Substitutions in a nanobody designed against a YncE family protein

The target is a bacterial YncE family protein with this sequence: MYAQSLFKIDIDAGTSELVMNTTLRPRHLNVTEDGKTLYMTVSSANTIYKIDTETDEIVDEVSPGLEPRSVTLSPDETALYVVNYNEATVSKIRTSDMTVIQKVNVDADPIGIDYDPVTNTVWVACYNGAIYVFDDQSTPL

The starting nanobody, numbered sequentially along its chain, is: QVQLQESGGGLVQPGGSLRLSCAASGSISSFNELGWYRQPPGKQREWVATIDSGGSTLYADSVKGRFAISRDNAKNTVYLQMNDLKPEDTAVYYCNAHSRSSNSWGQGTQVTVSS

A model of the two together, with the target as the first chain:
Amino acid sequence: MYAQSLFKIDIDAGTSELVMNTTLRPRHLNVTEDGKTLYMTVSSANTIYKIDTETDEIVDEVSPGLEPRSVTLSPDETALYVVNYNEATVSKIRTSDMTVIQKVNVDADPIGIDYDPVTNTVWVACYNGAIYVFDDQSTPL
Amino acid sequence: QVQLQESGGGLVQPGGSLRLSCAASGSISSFNELGWYRQPPGKQREWVATIDSGGSTLYADSVKGRFAISRDNAKNTVYLQMNDLKPEDTAVYYCNAHSRSSNSWGQGTQVTVSS
Repeated sequence: MYAQSLFKIDIDAGTSELVMNTTLRPRHLNVTEDGKTLYMTVSSANTIYKIDTETDEIVDEVSPGLEPRSVTLSPDETALYVVNYNEATVSKIRTSDMTVIQKVNVDADPIGIDYDPVTNTVWVACYNGAIYVFDDQSTPL
Repeated sequence: QVQLQESGGGLVQPGGSLRLSCAASGSISSFNELGWYRQPPGKQREWVATIDSGGSTLYADSVKGRFAISRDNAKNTVYLQMNDLKPEDTAVYYCNAHSRSSNSWGQGTQVTVSS
């Protein structure tokens, strides 16, 4: 990756707009259903930014762990789940105040994460070929 | 870059206690997260405990109820109180401090739990 920037693209117009320069490498984006909130992991900053898409401003942030990569939202959008590549963990984050409320160890080099809304489980893929599955319903917050 | 140095490791019998210290060469109040990690023999490094700038703590399930992380910003020191130690707690223990602009690791301190 060459760019340390976030762009917004108008597909119908075929144009792009620089939203911000990040100082370090962004990795993954996740947007709310209504399109008003964007979450961006910046791996080498050990940070997730919460961005208001109407103002393009960072409105909150959290340090979820070392080298965050893939991130996913719970169906009700009250929680984020992020893989922390450089510590082999997954963090659960409450989105209302961007607080890490749970962290669990997984295997080496977690890179992929997704939420299965049918079973309320979180699925994590690791580079060593392991797949972890966590039951989201077992931890009341 | 802040330098971190762990101390307090050693040989202890099962059921015993140790207190690890992690002394920083500068202020720890600016870090977003401070933590302890460990590397058991022949295994990858794993997360043990973290404490954030507001004092909120999280623990790995394997140590919950036995270990306590704390910080003293005036002394630029992070602690790990380890009680009811078990052979599976044998590892090199590392301290980490990170912010959006900085990531520091200590050199590690050996903890051996053996009869």

All structures and outcomes here are computed rather than measured, and each effect comes from comparing the predicted interfaces of two designs.

The first step makes H98V/R100H in the binder's CDR3. H98 rests against target N46 and L66, and R100 forms a salt bridge with target E61. With these substitutions, the binder is predicted to be far looser than the starting design, which remains the running best. No reliable binding position emerges. Histidine is shorter than arginine and mostly uncharged, and valine lacks the ring of H98, so either change could be responsible.

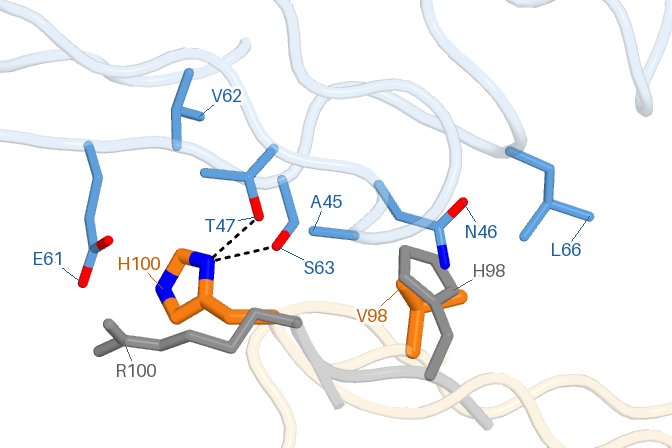
H98V/R100H near target N46, E61 and L66, with old side chains in gray, new ones in orange and target residues in blue. These views use one predicted model apiece and draw its polar contacts as dashes; the text goes by what most predictions agree on, which may be fewer bonds.

The next step makes N32K in CDR1, where the asparagine lies against target S63. Predicted affinity climbs, and N32K is carried forward. The lysine keeps the contact with S63 and adds a salt bridge to target E61. A long, positively charged side chain able to reach that glutamate probably explains the gain in this background.

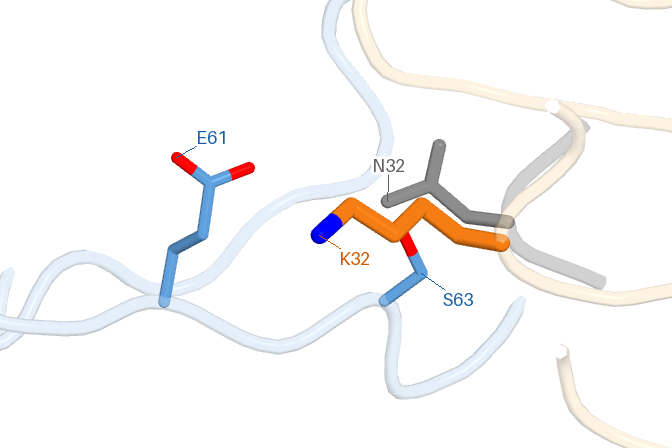
N32K beside target E61 and S63.

In CDR3, N96H/R100A replaces an asparagine that only grazes target L66 and the arginine paired with target E61. The outcome is a predicted loss of binding, and neither substitution is kept. H96 now sits against L66, while A100 makes only faint contact with target A45, T47 and E61. Elsewhere, binder H98 trades target L66 for S63, binder K32 loses its contact with S63, and binder E33 is no longer near the like charge of target E87. The missing salt bridge is a plausible cause, although the histidine may contribute to the rearrangement.

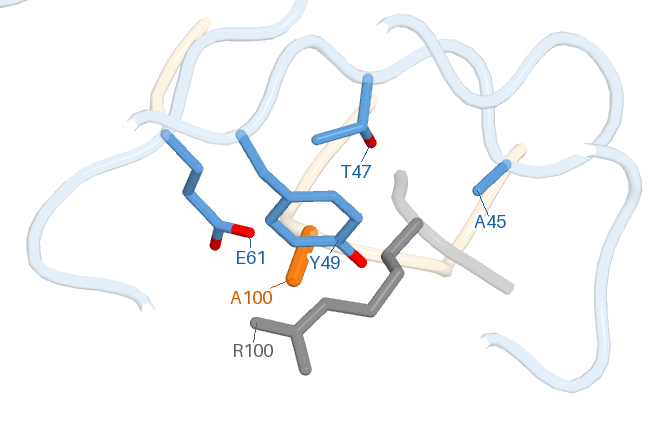
R100A with target A45, T47, Y49 and E61.

L58Y alters a CDR2 leucine that nestles against V100, I101 and Q102 on a strand of the target. Relative to the running best, it greatly weakens the modelled association and is set aside. The variant cannot be placed on the target with confidence. The tyrosine ring may be too bulky for the space that the leucine occupies.

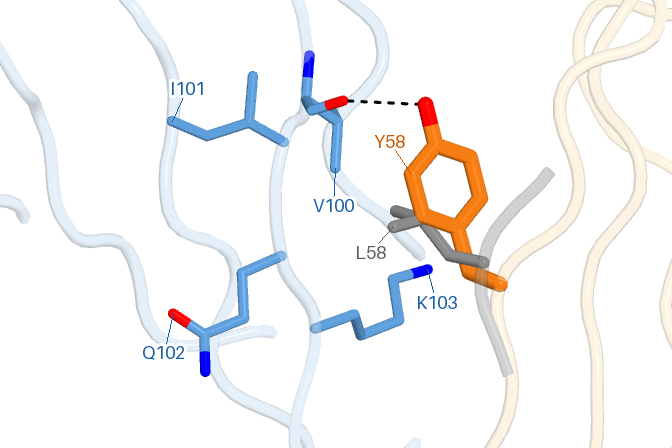
L58Y beside target V100, I101, Q102 and K103.

L58D/N96G changes the same leucine, with its contacts to target V100 through Q102, together with the CDR3 asparagine that brushes target L66. This binder is expected to hold far more loosely than the running best, which stands. Its placement is unresolved. Aspartate would put a charge against a partly nonpolar surface, and glycine could loosen the base of CDR3, but their effects cannot be separated here.

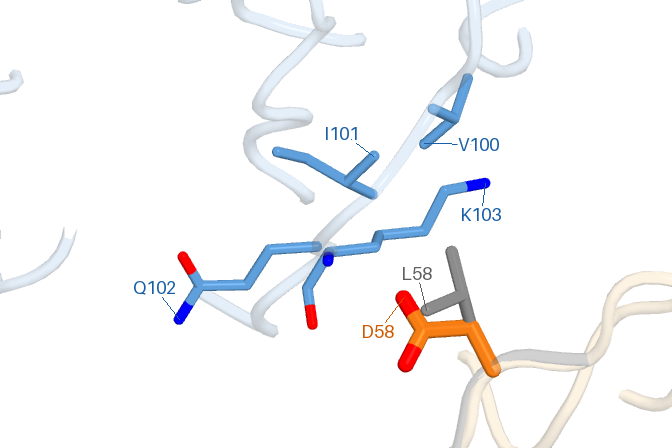
L58D laid onto the earlier design's pose, near target V100, I101 and Q102.

D52W replaces a CDR2 aspartate that has no consistent contact with the target. Computed affinity rises, and the running best now carries N32K/D52W. The tryptophan forms a hydrogen bond to the backbone of target S63 and leans on target V100. Its indole probably suits this site because it combines a hydrogen bond donor with a broad nonpolar face, reaching surface that the short aspartate leaves unused.

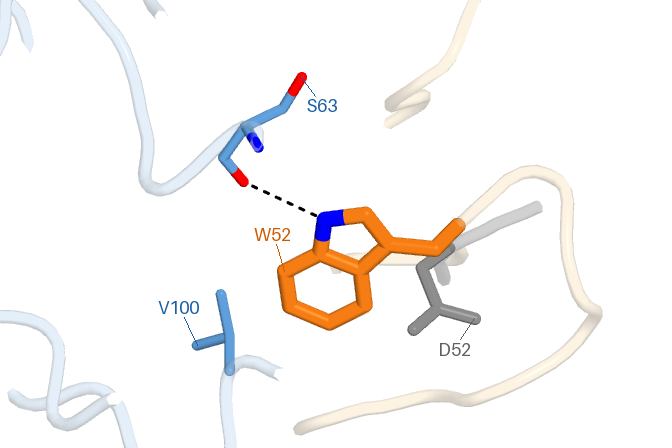
D52W with target S63 and V100.

The following step is E33A/S53N. In CDR1, E33 forms a salt bridge with target K103 but also lies near the negative charge of target E87, while S53 in CDR2 has no lasting target contact. The outcome is a large predicted loss of binding, and the pair is not adopted. No dependable complex is obtained. Losing the bridge to K103 might matter in this background, but the contacts do not establish whether one substitution or the combination is at fault.

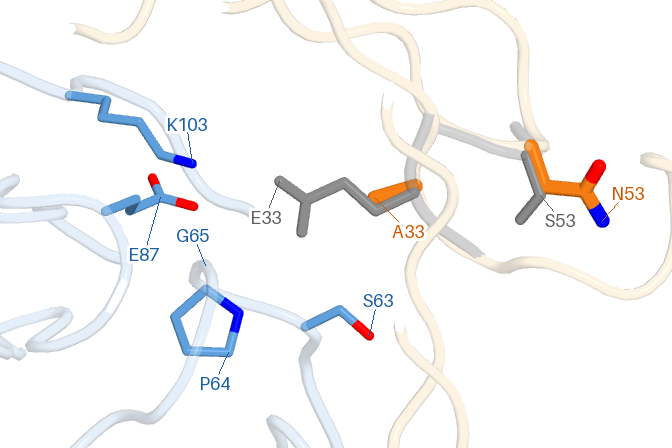
E33A/S53N laid onto the earlier design's pose, with target S63, E87 and K103.

K32S/E33A changes neighbouring CDR1 residues: the lysine paired with target E61, and the glutamate paired with target K103 and close to target E87. Relative to the running best, it strengthens the predicted association, so S32 and A33 are carried forward alongside W52. S32 only skims target S63, and A33 has no steady partner, so new contacts do not explain the gain. Relief of the repulsion from E87, or a lower cost of stripping water from charged groups, may outweigh the lost salt bridges. Neither substitution can be credited alone.

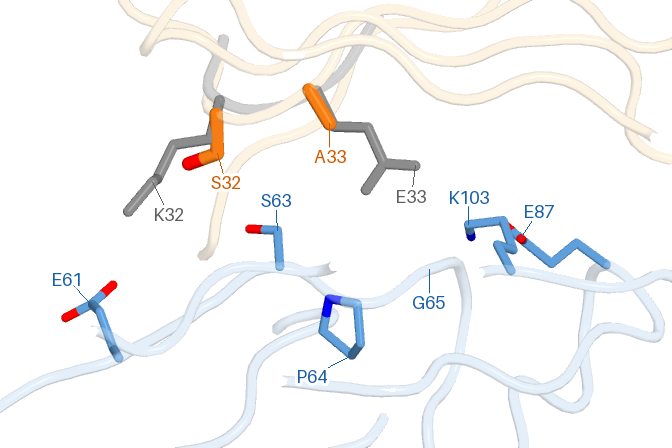
K32S/E33A with target E61, S63, E87 and K103.

S32T/S99Y replaces serines in marginal contact, S32 of CDR1 with target S63 and S99 of CDR3 with target A45 and N46. The binder is predicted to be on par with the running best, which is retained. T32 makes a hydrogen bond to S63, Y99 grazes target E61, and binder R100 gains a backbone hydrogen bond to target N46. These bonds may do little more than replace bonds to water.

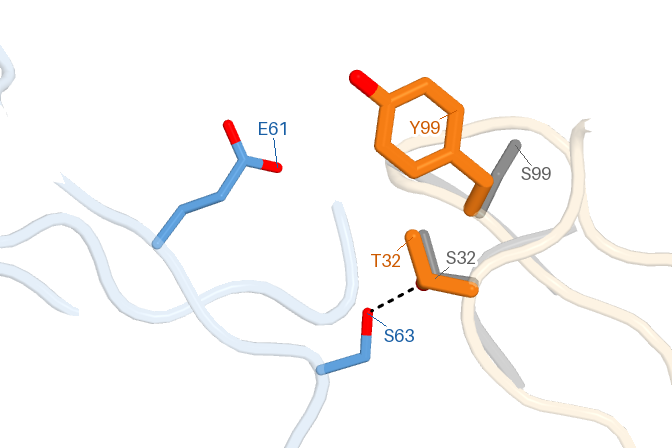
S32T/S99Y near target E61 and S63.

G54D puts an acidic side chain on a CDR2 glycine that has no regular contact with the target. Modelled affinity is preserved, and the running best keeps its glycine. The aspartate just reaches target T99. The position probably lies at the rim of the interface, where a charge can stay in water at little cost or benefit.

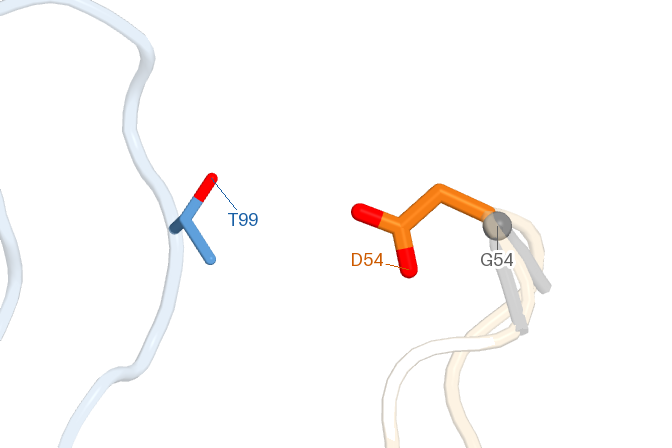
G54D beside target T99.

S53N/N103E combines a change at the CDR2 serine, which lacks a steady target partner, with one at a CDR3 asparagine in light contact with target N46 and L66. The outcome is a large loss of computed binding, and both are discarded. The variant has no well-defined position on the target. The new charge is the more obvious suspect, given its proximity to the target, but this step does not isolate it.

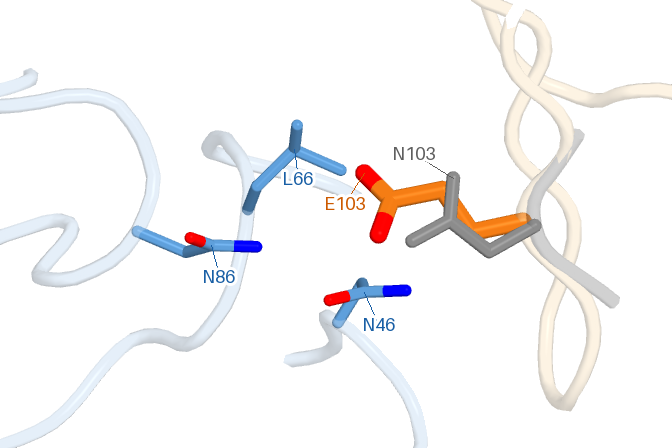
N103E from the paired variant, laid onto the earlier design's pose near target N46, L66 and N86.

N103E is then made alone, at the same asparagine bordering target N46 and L66. Relative to the running best, it sharply weakens the predicted association and is not kept. Again no trustworthy placement is found. This substitution is therefore enough to account for the preceding loss, perhaps because glutamate is too long for the site or brings a charge too near the nonpolar L66.

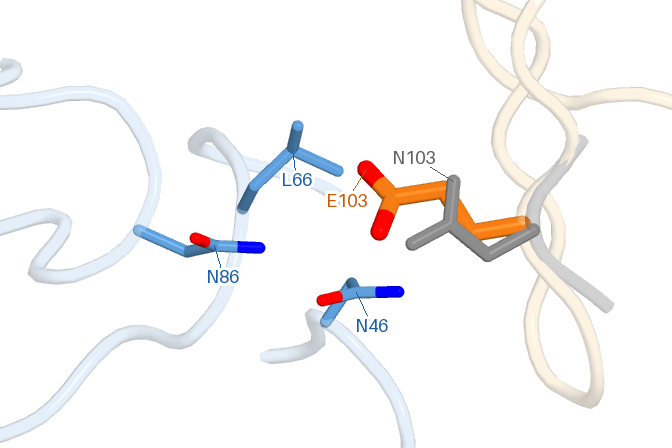
N103E alone, laid onto the earlier design's pose near target N46, L66 and N86.

N103L exchanges that asparagine, with its slight contacts to target N46 and L66, for a nonpolar residue of similar size. The binder is predicted to be far looser than the running best, so N103 stays. The complex is too uncertain to show new contacts. Since both glutamate and leucine fare badly, charge alone is not the explanation. The asparagine may help to shape CDR3, a role that its sparse target contacts would not reveal.

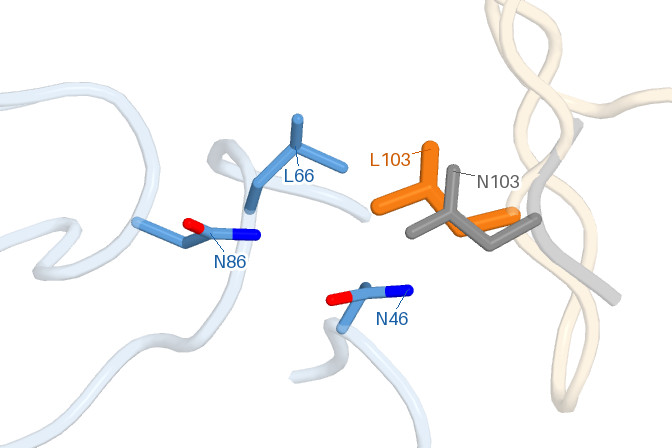
N103L laid onto the earlier design's pose, with target N46, L66 and N86.

S53N is next made alone, at the CDR2 serine without a stable target contact. Expected affinity is essentially unchanged, and the running best keeps S53. The asparagine likewise finds no steady partner. This tolerance suggests that the earlier loss with E33A/S53N depends on context, possibly on removing binder E33 while binder K32 is still present, although E33A is never tested alone.

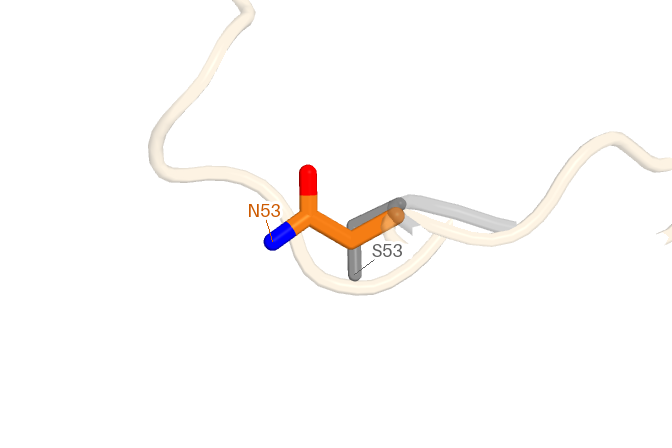
S53N, with no target residue close enough to be drawn.

L58F places an aromatic ring at the CDR2 leucine that lies along target V100, I101 and Q102. The outcome is a large predicted loss of binding, and the leucine is retained. No convincing bound arrangement appears. Phenylalanine lacks the hydroxyl of tyrosine yet also fares badly, which suggests that this site needs the size and branched shape of leucine as well as its nonpolar character.

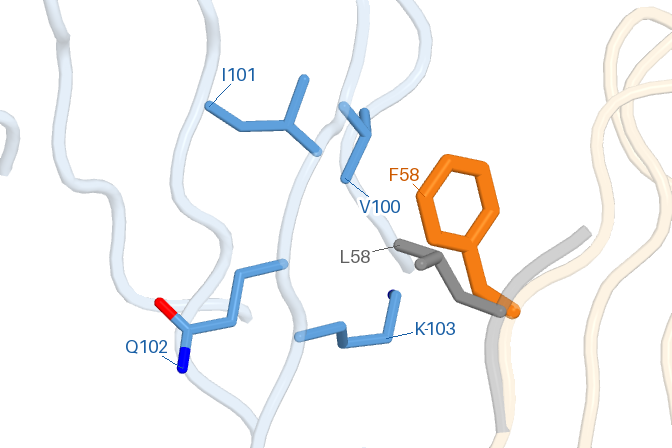
L58F laid onto the earlier design's pose, beside target V100, I101 and Q102.

Y59R/R100F replaces a CDR2 tyrosine that brushes target K103 and the CDR3 arginine that pairs with target E61. Relative to the running best, it greatly weakens the computed association and is rejected. The binder adopts a different pose, in which R59 has no steady contact. F100 lies among target Y81, V90, K92, Q102, V104, V122, F134 and D136, and its backbone forms hydrogen bonds with target K92 and the backbone of target D135. These contacts belong to a less favorable arrangement, which may arise because the link to E61 is gone, although Y59R could also contribute.

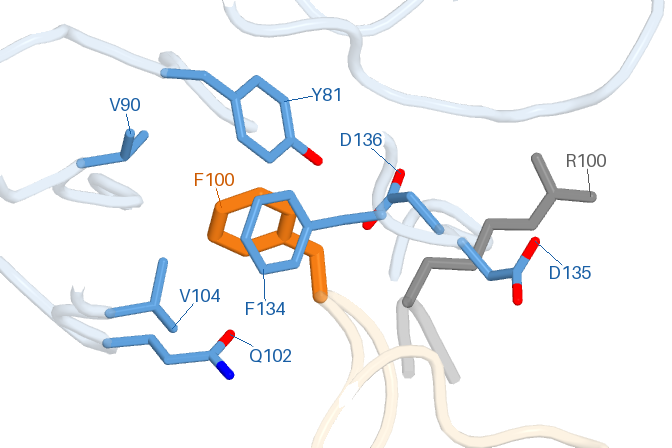
R100F with the old binder laid onto the new pose, near target Y81, V90, V104, F134 and D135.

R100L changes only the CDR3 arginine that bridges to target E61. This binder is expected to be far looser than the running best, and R100 remains. The variant has no reliable placement. Leucine cannot pair with a carboxylate, and every variant lacking this arginine loses ground, which supports the inference that its salt bridge anchors the loop.

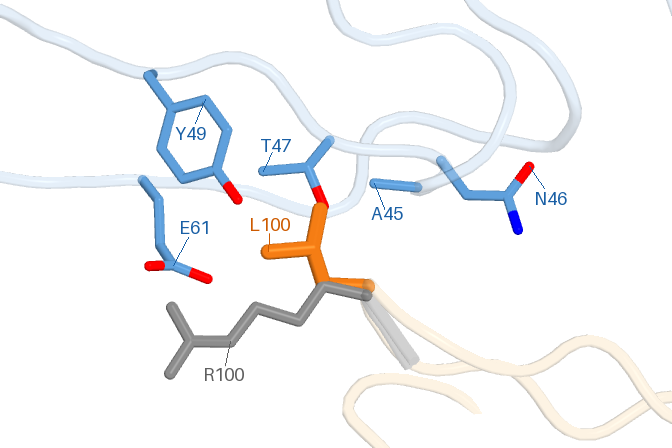
R100L laid onto the earlier design's pose, with target N46, T47, Y49 and E61.

W52D restores the original CDR2 aspartate in place of the tryptophan that bonds to the backbone of target S63 and rests on target V100. Predicted affinity falls steeply, and W52 is kept. No binding position can be assigned with confidence, even though the starting design accommodates aspartate here. With the CDR1 salt bridges gone, the interface may depend more heavily on the tryptophan.

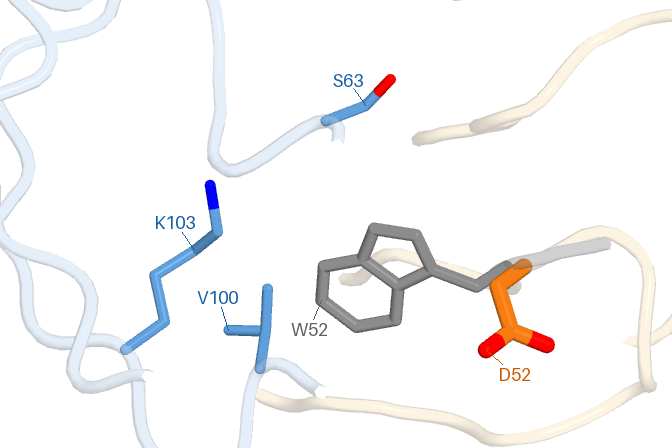
W52D laid onto the earlier design's pose, with target S63, V100 and K103.

The best design overall carries N32S/E33A/D52W. Its interface is modelled with confidence, and it is predicted to bind far better than the starting nanobody.

Its sequence is: QVQLQESGGGLVQPGGSLRLSCAASGSISSFSALGWYRQPPGKQREWVATIWSGGSTLYADSVKGRFAISRDNAKNTVYLQMNDLKPEDTAVYYCNAHSRSSNSWGQGTQVTVSS

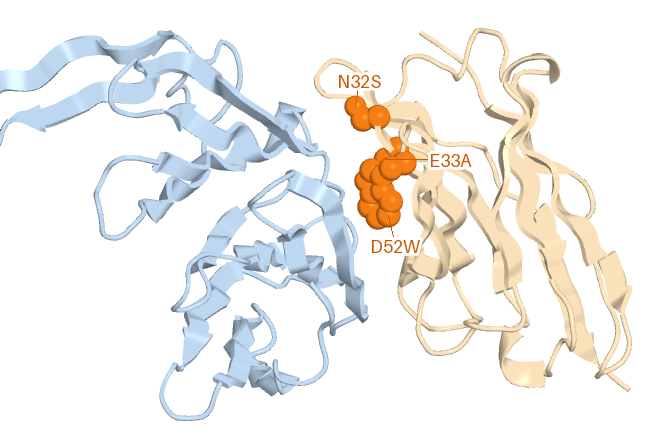
The whole final complex, with the target in pale blue, the binder in pale orange and the side chains that differ from the start as orange spheres.

Against this target, the predictions favor tryptophan at binder position 52 to span the target's S63 backbone and V100, leucine at 58 to fit against target V100 through Q102, and arginine at 100 to pair with target E61. They also favor asparagine at binder position 103, despite its faint contacts. Binder H98 covers target N46 and L66, although its contribution is never isolated. The framework supplies the rest: Y37 bonds to target E87, R45 bonds to the backbone of target N86, W47 lies across target T89, K103 and N105, and W105 meets target L66. None of these framework residues is varied, so the case for keeping them rests on the modelled structure.

In CDR1, the predictions prefer small, uncharged residues at 32 and 33 together over the lysine and glutamate pair. The substitutions tried at binder positions 53, 54 and 99 bring no evident benefit. The changes to avoid are aromatic rings and probably aspartate at 58, glutamate or leucine at 103, aspartate at 52, and removal of the arginine at 100.